# Designing a minibinder for a Vibrio DUF3293 protein

The target was a DUF3293 domain-containing protein from Vibrio.

Target sequence: MNMTNPLLNAYVNVCFRLSEQDLADWRGDTAVIITAWNPRSVRLAQFQNHQRNHALKSDLEHFRMFKLLVGNENFDWFEESYWVDISLKGGLTLAEKYQQNAIYWVDKKQVFLVYSVDKQLIYIGEIDDFLP

Starting minibinder: MARSFDSLEELLDALVSNPEAREIILEFIDSEDGELARSLNRSDFESEDQYLEEALGIYGDELADRLEERGDPELRSFAEALRGMEEYLA

In silico complex, binder last:
Amino acid sequence: MNMTNPLLNAYVNVCFRLSEQDLADWRGDTAVIITAWNPRSVRLAQFQNHQRNHALKSDLEHFRMFKLLVGNENFDWFEESYWVDISLKGGLTLAEKYQQNAIYWVDKKQVFLVYSVDKQLIYIGEIDDFLP
Amino acid sequence: MARSFDSLEELLDALVSNPEAREIILEFIDSEDGELARSLNRSDFESEDQYLEEALGIYGDELADRLEERGDPELRSFAEALRGMEEYLA
Repeated sequence: MNMTNPLLNAYVNVCFRLSEQDLADWRGDTAVIITAWNPRSVRLAQFQNHQRNHALKSDLEHFRMFKLLVGNENFDWFEESYWVDISLKGGLTLAEKYQQNAIYWVDKKQVFLVYSVDKQLIYIGEIDDFLP
Repeated sequence: MARSFDSLEELLDALVSNPEAREIILEFIDSEDGELARSLNRSDFESEDQYLEEALGIYGDELADRLEERGDPELRSFAEALRGMEEYLA
């Protein structure tokens, strides 16, 4: 692993909680994982985050998607997120709209972190590494 | 919109305080579709009300459908308000 950025460690040390059936039914090779919670990593109240994600879901109405939780190992901290059949470019446009510092890109079983500012894809592991 | 609330917080509080709506939320959480909400530790929330409000966040559209299916005008009003949740950003 190259030199570790503290922000990178926070983004790579997450777990995904999702429905096994939703993942098994997923067609296609790629997806974006995105949230509207906590813009610029600033914690908001629960209802503010729900409101932001409802707006994001509305922007995604024409895409196939399922919901998931992205959080720490114990899920005492987490963000409601969407696994979405949208292009990487489309996902990054929405990340900018909702002031998200990064999104995840899934290609086949590979998971990449993608920062909004420079759009670099950083391989962070296989999907199974994030499923507890 | 059948009912007007000053904030999304007021809408969510009203929903989880309504006995029939609350039962619908709990039934949904216990169903096959409620897996994500069940995966969360209820003791990590400040109250059961906050836990149910989290479920409303995860399953907003699904719960709006369940509320509407009951045929009760008040629950239908909640369903419409829940489906318009983003309007409270303005």

Every structure and every change in binding described here was predicted by computation, and none was confirmed by measurement.

## The loop at binder residues 40 to 45, and helix 4

The first mutant changed the binder's Leu40 to Phe, Asp44 to Pro and Phe45 to Tyr. Compared with the starting design, it produced far looser predicted binding and was set aside. Originally, loop residue Leu40 rested on the target's Leu69, Phe75 and Phe78, while Asp44 lay against target Asp76 and Phe45 against target Phe78. The mutant could not be placed reliably on the target. Larger side chains or a stiffer backbone may have distorted the loop, but no single substitution could be blamed.

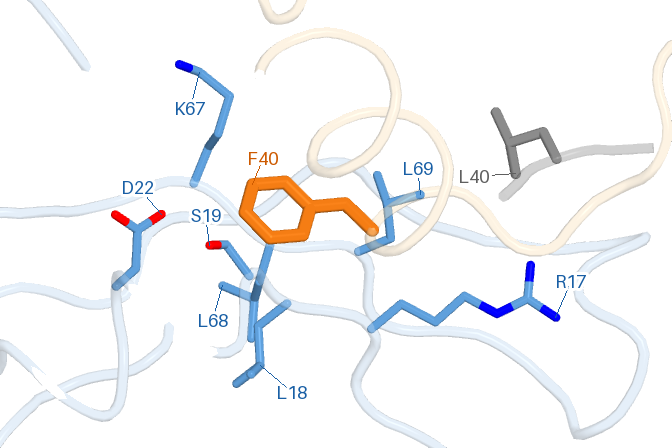
Leu40 to Phe, overlaid on the earlier pose near target Arg17, Leu18 and Leu69, with the old side chain gray, the new one orange and target residues blue. Each close-up shows one of several predicted models, with close polar atoms joined by dashes; the text follows the consensus of the predictions, so the two can differ.

Ile58 to Met, in the binder's helix 4, greatly improved predicted binding, and this mutant became the parent for further changes. Isoleucine had packed against the target's Lys67 and Glu80. Methionine kept the Glu80 contact and made a backbone hydrogen bond with Lys67. Nearby, binder Glu54 and Asp61 gained hydrogen bonds to target His50 and His54, respectively, although some contacts elsewhere were lost. Isoleucine branches right beside the backbone, so removing that branch may have let the helix settle more comfortably.

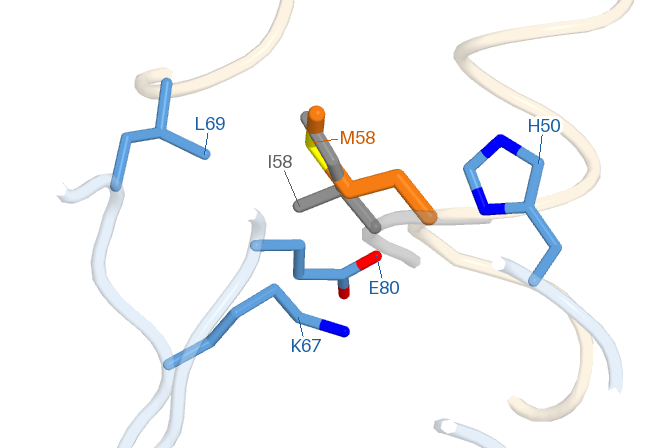
Ile58 to Met, with target His50, Lys67, Leu69 and Glu80.

The mutant changing binder Asp44 to Leu was predicted to bind far less strongly, and the parent stayed. Aspartate had sat against the target's Asp76, whereas leucine left the binder without a dependable pose. Removing an acid from beside another acid sounds attractive, but this loop position may need a polar side chain to hold its shape or interact with water.

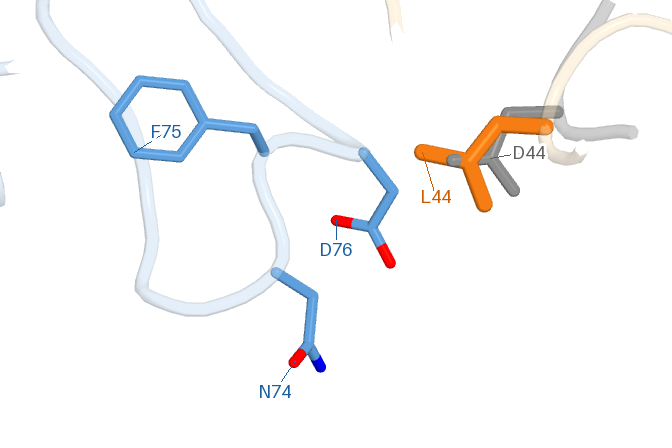
Asp44 to Leu, overlaid on the earlier pose beside target Asn74, Phe75 and Asp76.

## Helices 1 and 4 and the binder's tail

Changing the binder's Leu8 to Phe, Glu62 to Ala and Leu89 to Met produced much looser modelled binding than the parent, so none was kept. Leu8, in helix 1, had packed on the target's Phe47 and Gln51. Glu62 in helix 4 and Leu89 in the tail only grazed target Lys57 and Gln51, respectively. No trustworthy pose emerged for the mutant. Crowding by the larger ring at position 8 was one possible cause.

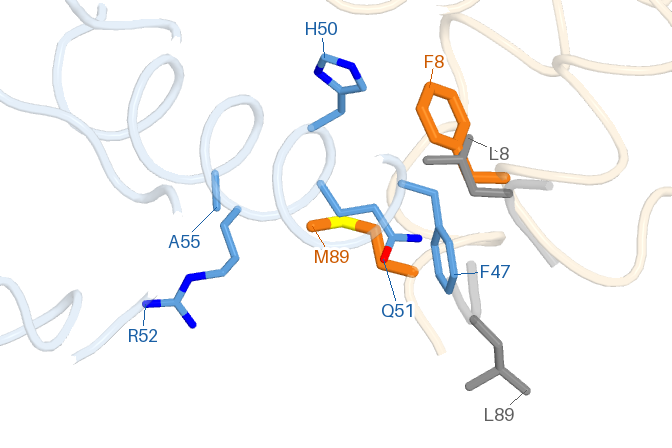
Leu8 to Phe and Leu89 to Met, with target Phe47, His50, Gln51, Arg52 and Ala55.

Combining Glu54 to Gln, Met58 to Leu and Ala90 to Pro in the binder impaired predicted binding, and the parent was retained. In helix 4, Glu54 had hydrogen-bonded to the target's Gln46 and His50. Glutamine kept the Gln46 bond but traded His50 for target Glu80. Leu58 preserved methionine's contacts, while at the tail's tip, proline gave up alanine's packing on target Phe47 and Gln48. An acid may suit His50 better than an amide does, though this mutant did not isolate that effect.

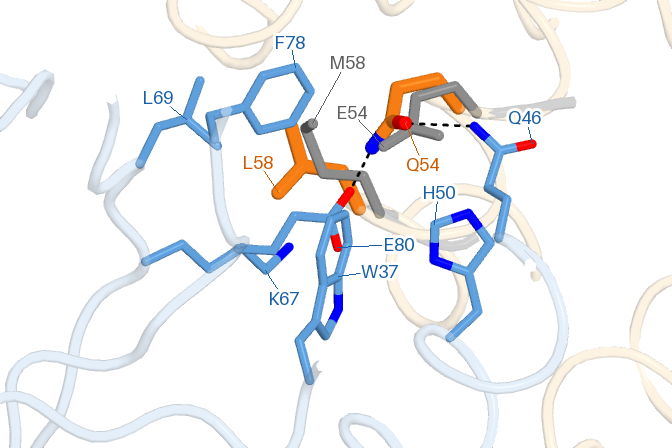
Glu54 to Gln and Met58 to Leu, with target residues including Gln46, His50, Lys67 and Glu80.

The mutant taking binder Phe5 to Tyr, Leu12 to Tyr and Leu89 to Pro was expected to bind more strongly, and it became the new parent. In helix 1, Leu12 had packed on the target's Phe47. Tyrosine kept that contact and also reached target His50, both packing and hydrogen-bonding there. Position 5, in the opening loop, had no lasting target contact either way, and position 89 still just brushed Gln51 on the target. A ring tipped with a hydroxyl suits an aromatic neighbor and a histidine, making Tyr12 a plausible but unproven source of the gain.

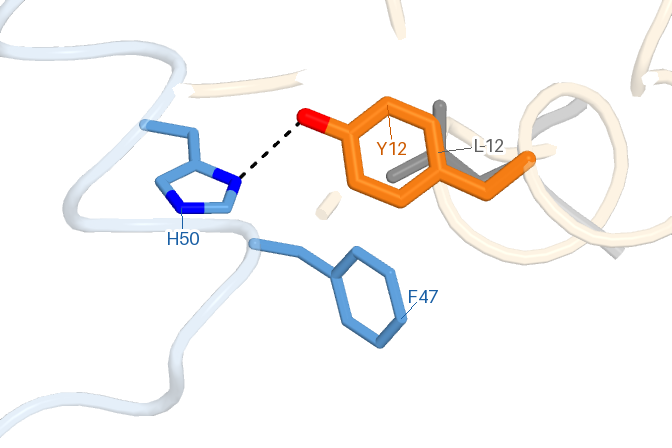
Leu12 to Tyr, with target Phe47 and His50.

## Helices 3 and 4 and the loop between them

Binder Glu9 to Asn, Glu35 to Ala and Asp61 to Pro together gave far looser predicted binding than the parent and were dropped. Position 9 still packed on the target's Phe47, while position 35, in helix 3, lost its faint contact with target Leu18 and Ser19. Asp61 had made a hydrogen bond to target His54 and a salt bridge with target Lys57, and proline kept neither. Since proline also tends to disrupt helices, this helix 4 substitution was the likeliest suspect.

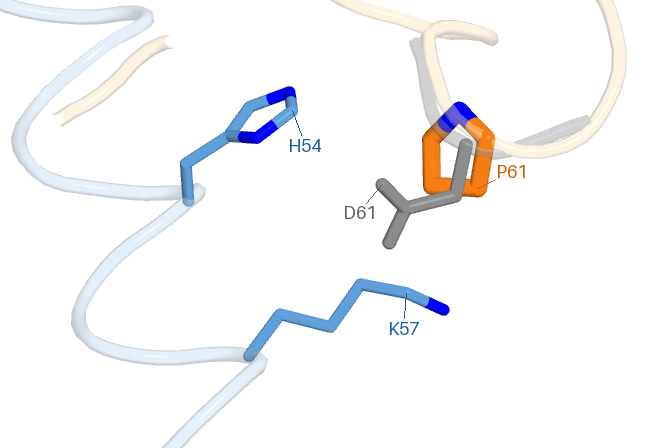
Asp61 to Pro, with target His54 and Lys57.

Binder Glu35 to Asp left predicted binding essentially unmoved and was not adopted. Glutamate had skimmed the target's Leu18 and Ser19, and the shorter aspartate skimmed only Ser19. With the charge preserved and so little contact at stake, this edge of helix 3 apparently tolerated either length.

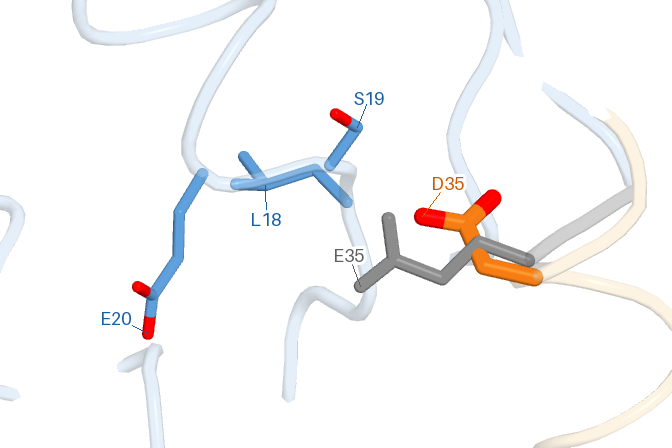
Glu35 to Asp, with target Leu18, Ser19 and Glu20.

The mutant changing binder Asp44 to Glu was predicted to bind less strongly, so aspartate stayed. Both acids packed on the target's Asp76, but the longer one brought its negative charge close to that residue's own. Repulsion could explain the decline. Farther away, binder Met85 and Glu86 also lost their packing on target His50 and Gln51, respectively.

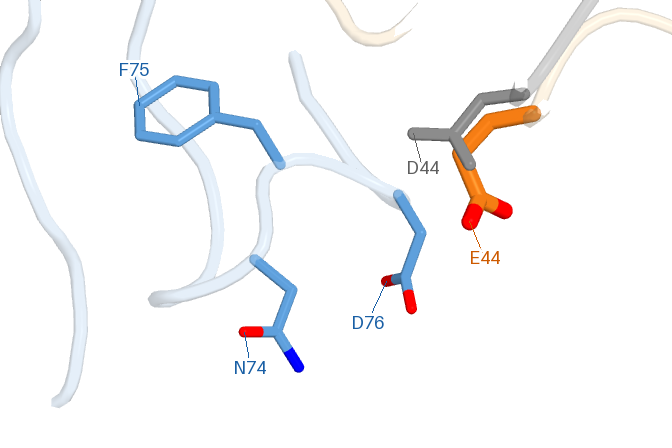
Asp44 to Glu, with target Asn74, Phe75 and Asp76.

## Helix 5, the tail and their neighbors

Changing the binder's Ala37 to Ile, Tyr88 to Phe and Ala90 to Pro produced tighter computed binding, and all three went into the next parent. Position 37, in helix 3, made no persistent target contact before or after. In the tail, Phe88 kept tyrosine's backbone hydrogen bond with the target's Gln51, and Pro90 exchanged alanine's packing on target Gln48 for a light touch on Gln51. These local contacts did not explain the gain. A subtle repositioning may have helped, since binder Leu40 gained packing on target Phe75, and binder Gln50 and Met58 recovered backbone hydrogen bonds with target Gln46 and Lys67.

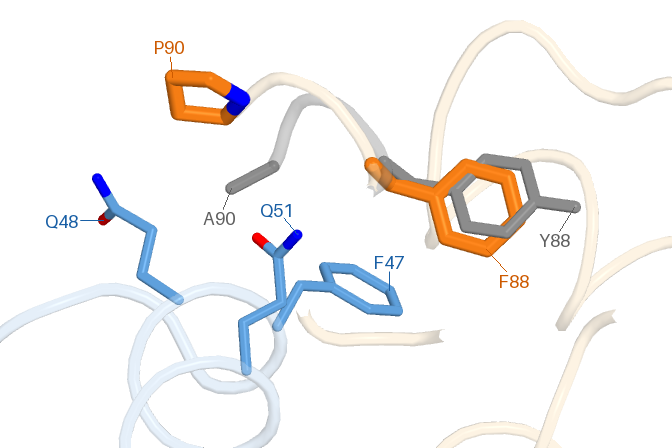
Ala90 to Pro and Tyr88 to Phe, with target Phe47, Gln48 and Gln51.

The combination of binder Gly57 to Ser, Glu86 to Ile and Pro89 to Arg badly impaired predicted binding and was discarded. In helix 5, Glu86 had packed on the target's Gln51, His54 and Ala55 and hydrogen-bonded to His54. Isoleucine was left with only a backbone hydrogen bond to His54, and Arg89 lost proline's slight contact with Gln51. Where glycine in helix 4 had hardly met the target, Ser57 packed on His50 and hydrogen-bonded to Glu80. However, binder Tyr12 lost its own bond to His50, so the new contacts may have come at the expense of better ones.

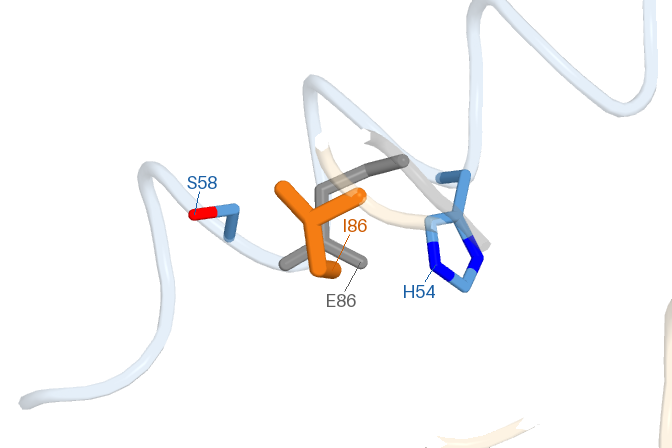
Glu86 to Ile, with the old binder overlaid on the new pose beside target His54 and Ser58.

The mutant changing binder Asp44 to Gln, Glu54 to Asp and Met85 to Pro was expected to bind far less strongly, and the parent stood. Gln44 added hydrogen bonds to the backbone of the target's Phe75 and Asp76. The shortened Asp54 still bonded to target His50 but no longer reached Gln46 or Phe78. Met85 had packed on target His50 and His54, whereas proline made no stable contact and may have distorted helix 5. Binder Tyr12 also let go of His50, so the damage could not be traced to one site.

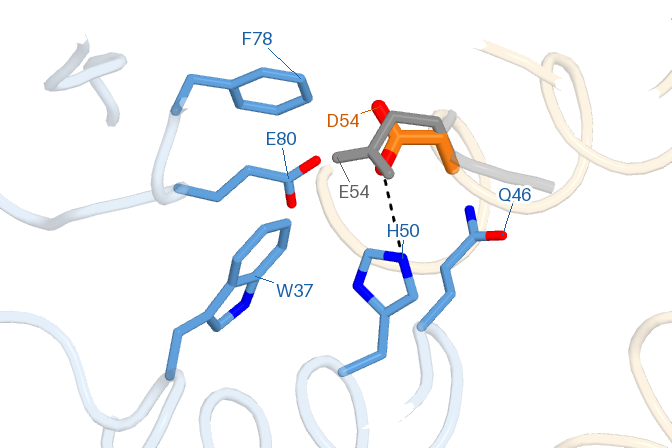
Glu54 to Asp, with target Trp37, Gln46, His50, Phe78 and Glu80.

Binder Arg83 to Asn, in helix 5, produced much looser predicted binding than the parent and was not kept. Both side chains made only glancing contact with the target's His54, which did not explain so large a drop. At a distance, binder Gln50 and Met58 lost their backbone hydrogen bonds to the target. Arginine favors helices more than asparagine does, so it may have been supporting the binder's own fold.

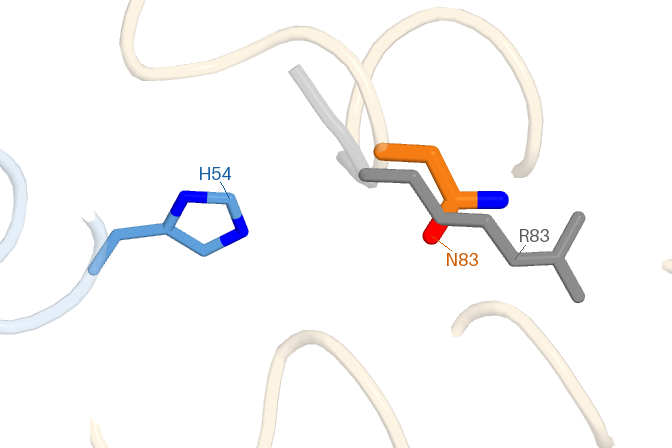
Arg83 to Asn, with target His54.

## The contacts around target Phe78 and Phe47

Binder Asp44 to Gln, Gln50 to Asp and Met58 to Leu together made little difference to predicted binding, and the parent remained. Gln44 replaced packing on the target's Asp76 with a hydrogen bond to the backbone of Phe75. In helix 4, Asp50 lost glutamine's backbone bond with target Gln46. Leu58 kept the bond with target Lys67 and the packing on Glu80, but no longer packed on Lys67 or Leu69. Gains and losses may have cancelled, but Gln44 and Leu58 both appeared tolerable in this setting.

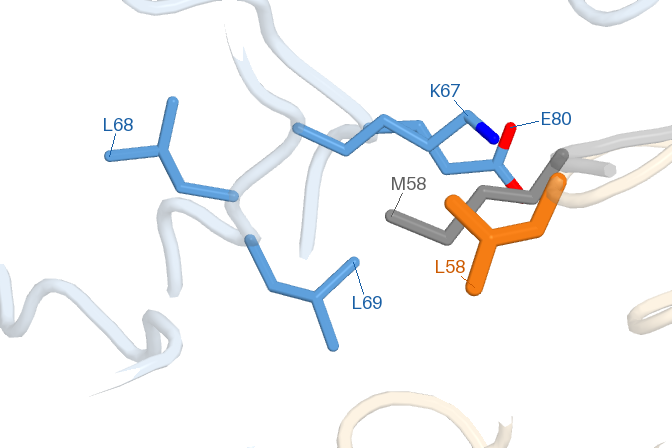
Met58 to Leu, with target Lys67, Leu68, Leu69 and Glu80.

The mutant taking binder Phe45 to Met was predicted to bind about as strongly as the parent and was not carried forward. The loop's phenylalanine had packed on the target's Phe78, while methionine found no consistent partner. That ring-to-ring contact therefore seemed dispensable.

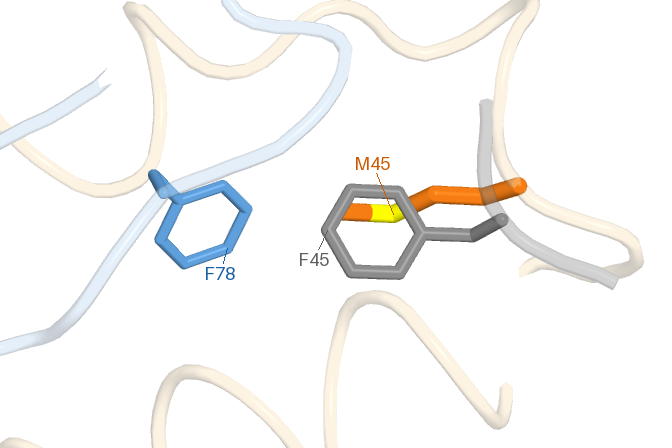
Phe45 to Met, with target Phe78.

Binder Glu9 to Val, in helix 1, gave roughly equivalent modelled binding, so glutamate stayed. Both residues packed on the target's Phe47, suggesting that this contact relied on the side chain's carbon atoms more than on its charge.

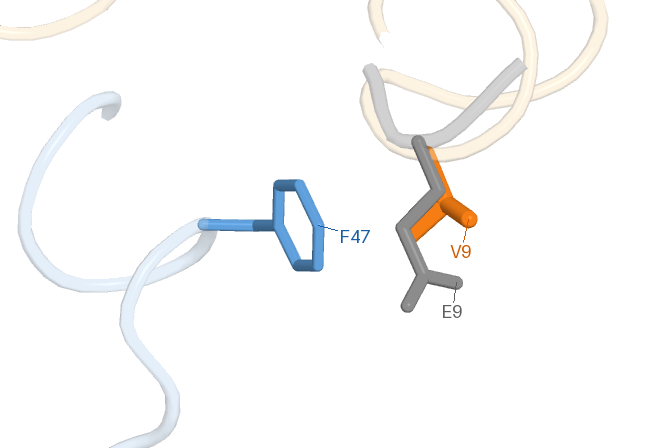
Glu9 to Val, with target Phe47.

## The complete interface

The best design carried Phe5 to Tyr, Leu12 to Tyr, Ala37 to Ile, Ile58 to Met, Tyr88 to Phe, Leu89 to Pro and Ala90 to Pro. It was predicted to bind far better than the starting design, with a confidently modelled interface.

Final minibinder: MARSYDSLEELYDALVSNPEAREIILEFIDSEDGELIRSLNRSDFESEDQYLEEALGMYGDELADRLEERGDPELRSFAEALRGMEEFPP

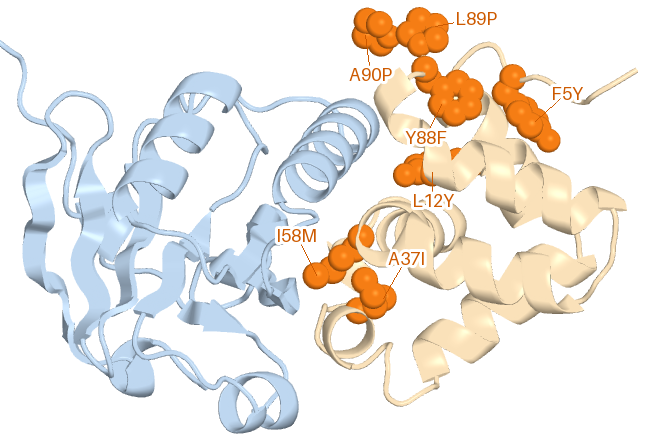
The final complex, with the target pale blue, the binder pale orange and side chains that differ from the start shown as orange spheres.

On the target's strands and neighboring loops, the predictions favored hydrophobic side chains: binder Leu36 and Leu40 against the patch containing Leu68, Leu69, Phe75 and Phe78, and binder Met58 against Lys67, Leu69 and Glu80. Methionine in place of isoleucine was the only individually demonstrated gain.

Along the target's helix, they favored a mix of packing and polar contacts. Binder Leu8 and Tyr12 covered Phe47, with Tyr12 also bonding to His50, and binder Met85 lay across His50 and His54. Acids supplied much of the rest: binder Glu54 reached target Gln46 and His50, Asp61 and Glu86 bonded to target His54, and Asp61 and Glu62 paired with target Lys57 and Lys67, respectively. These preferences were less certain, resting on modelled contacts and combined substitutions.

The predictions also favored keeping binder Arg83 and a polar residue at position 44, while positions 9, 35 and 45 allowed some freedom. They argued against leucine or glutamate at 44, asparagine at 83 and, more tentatively, proline at helical positions 61 and 85.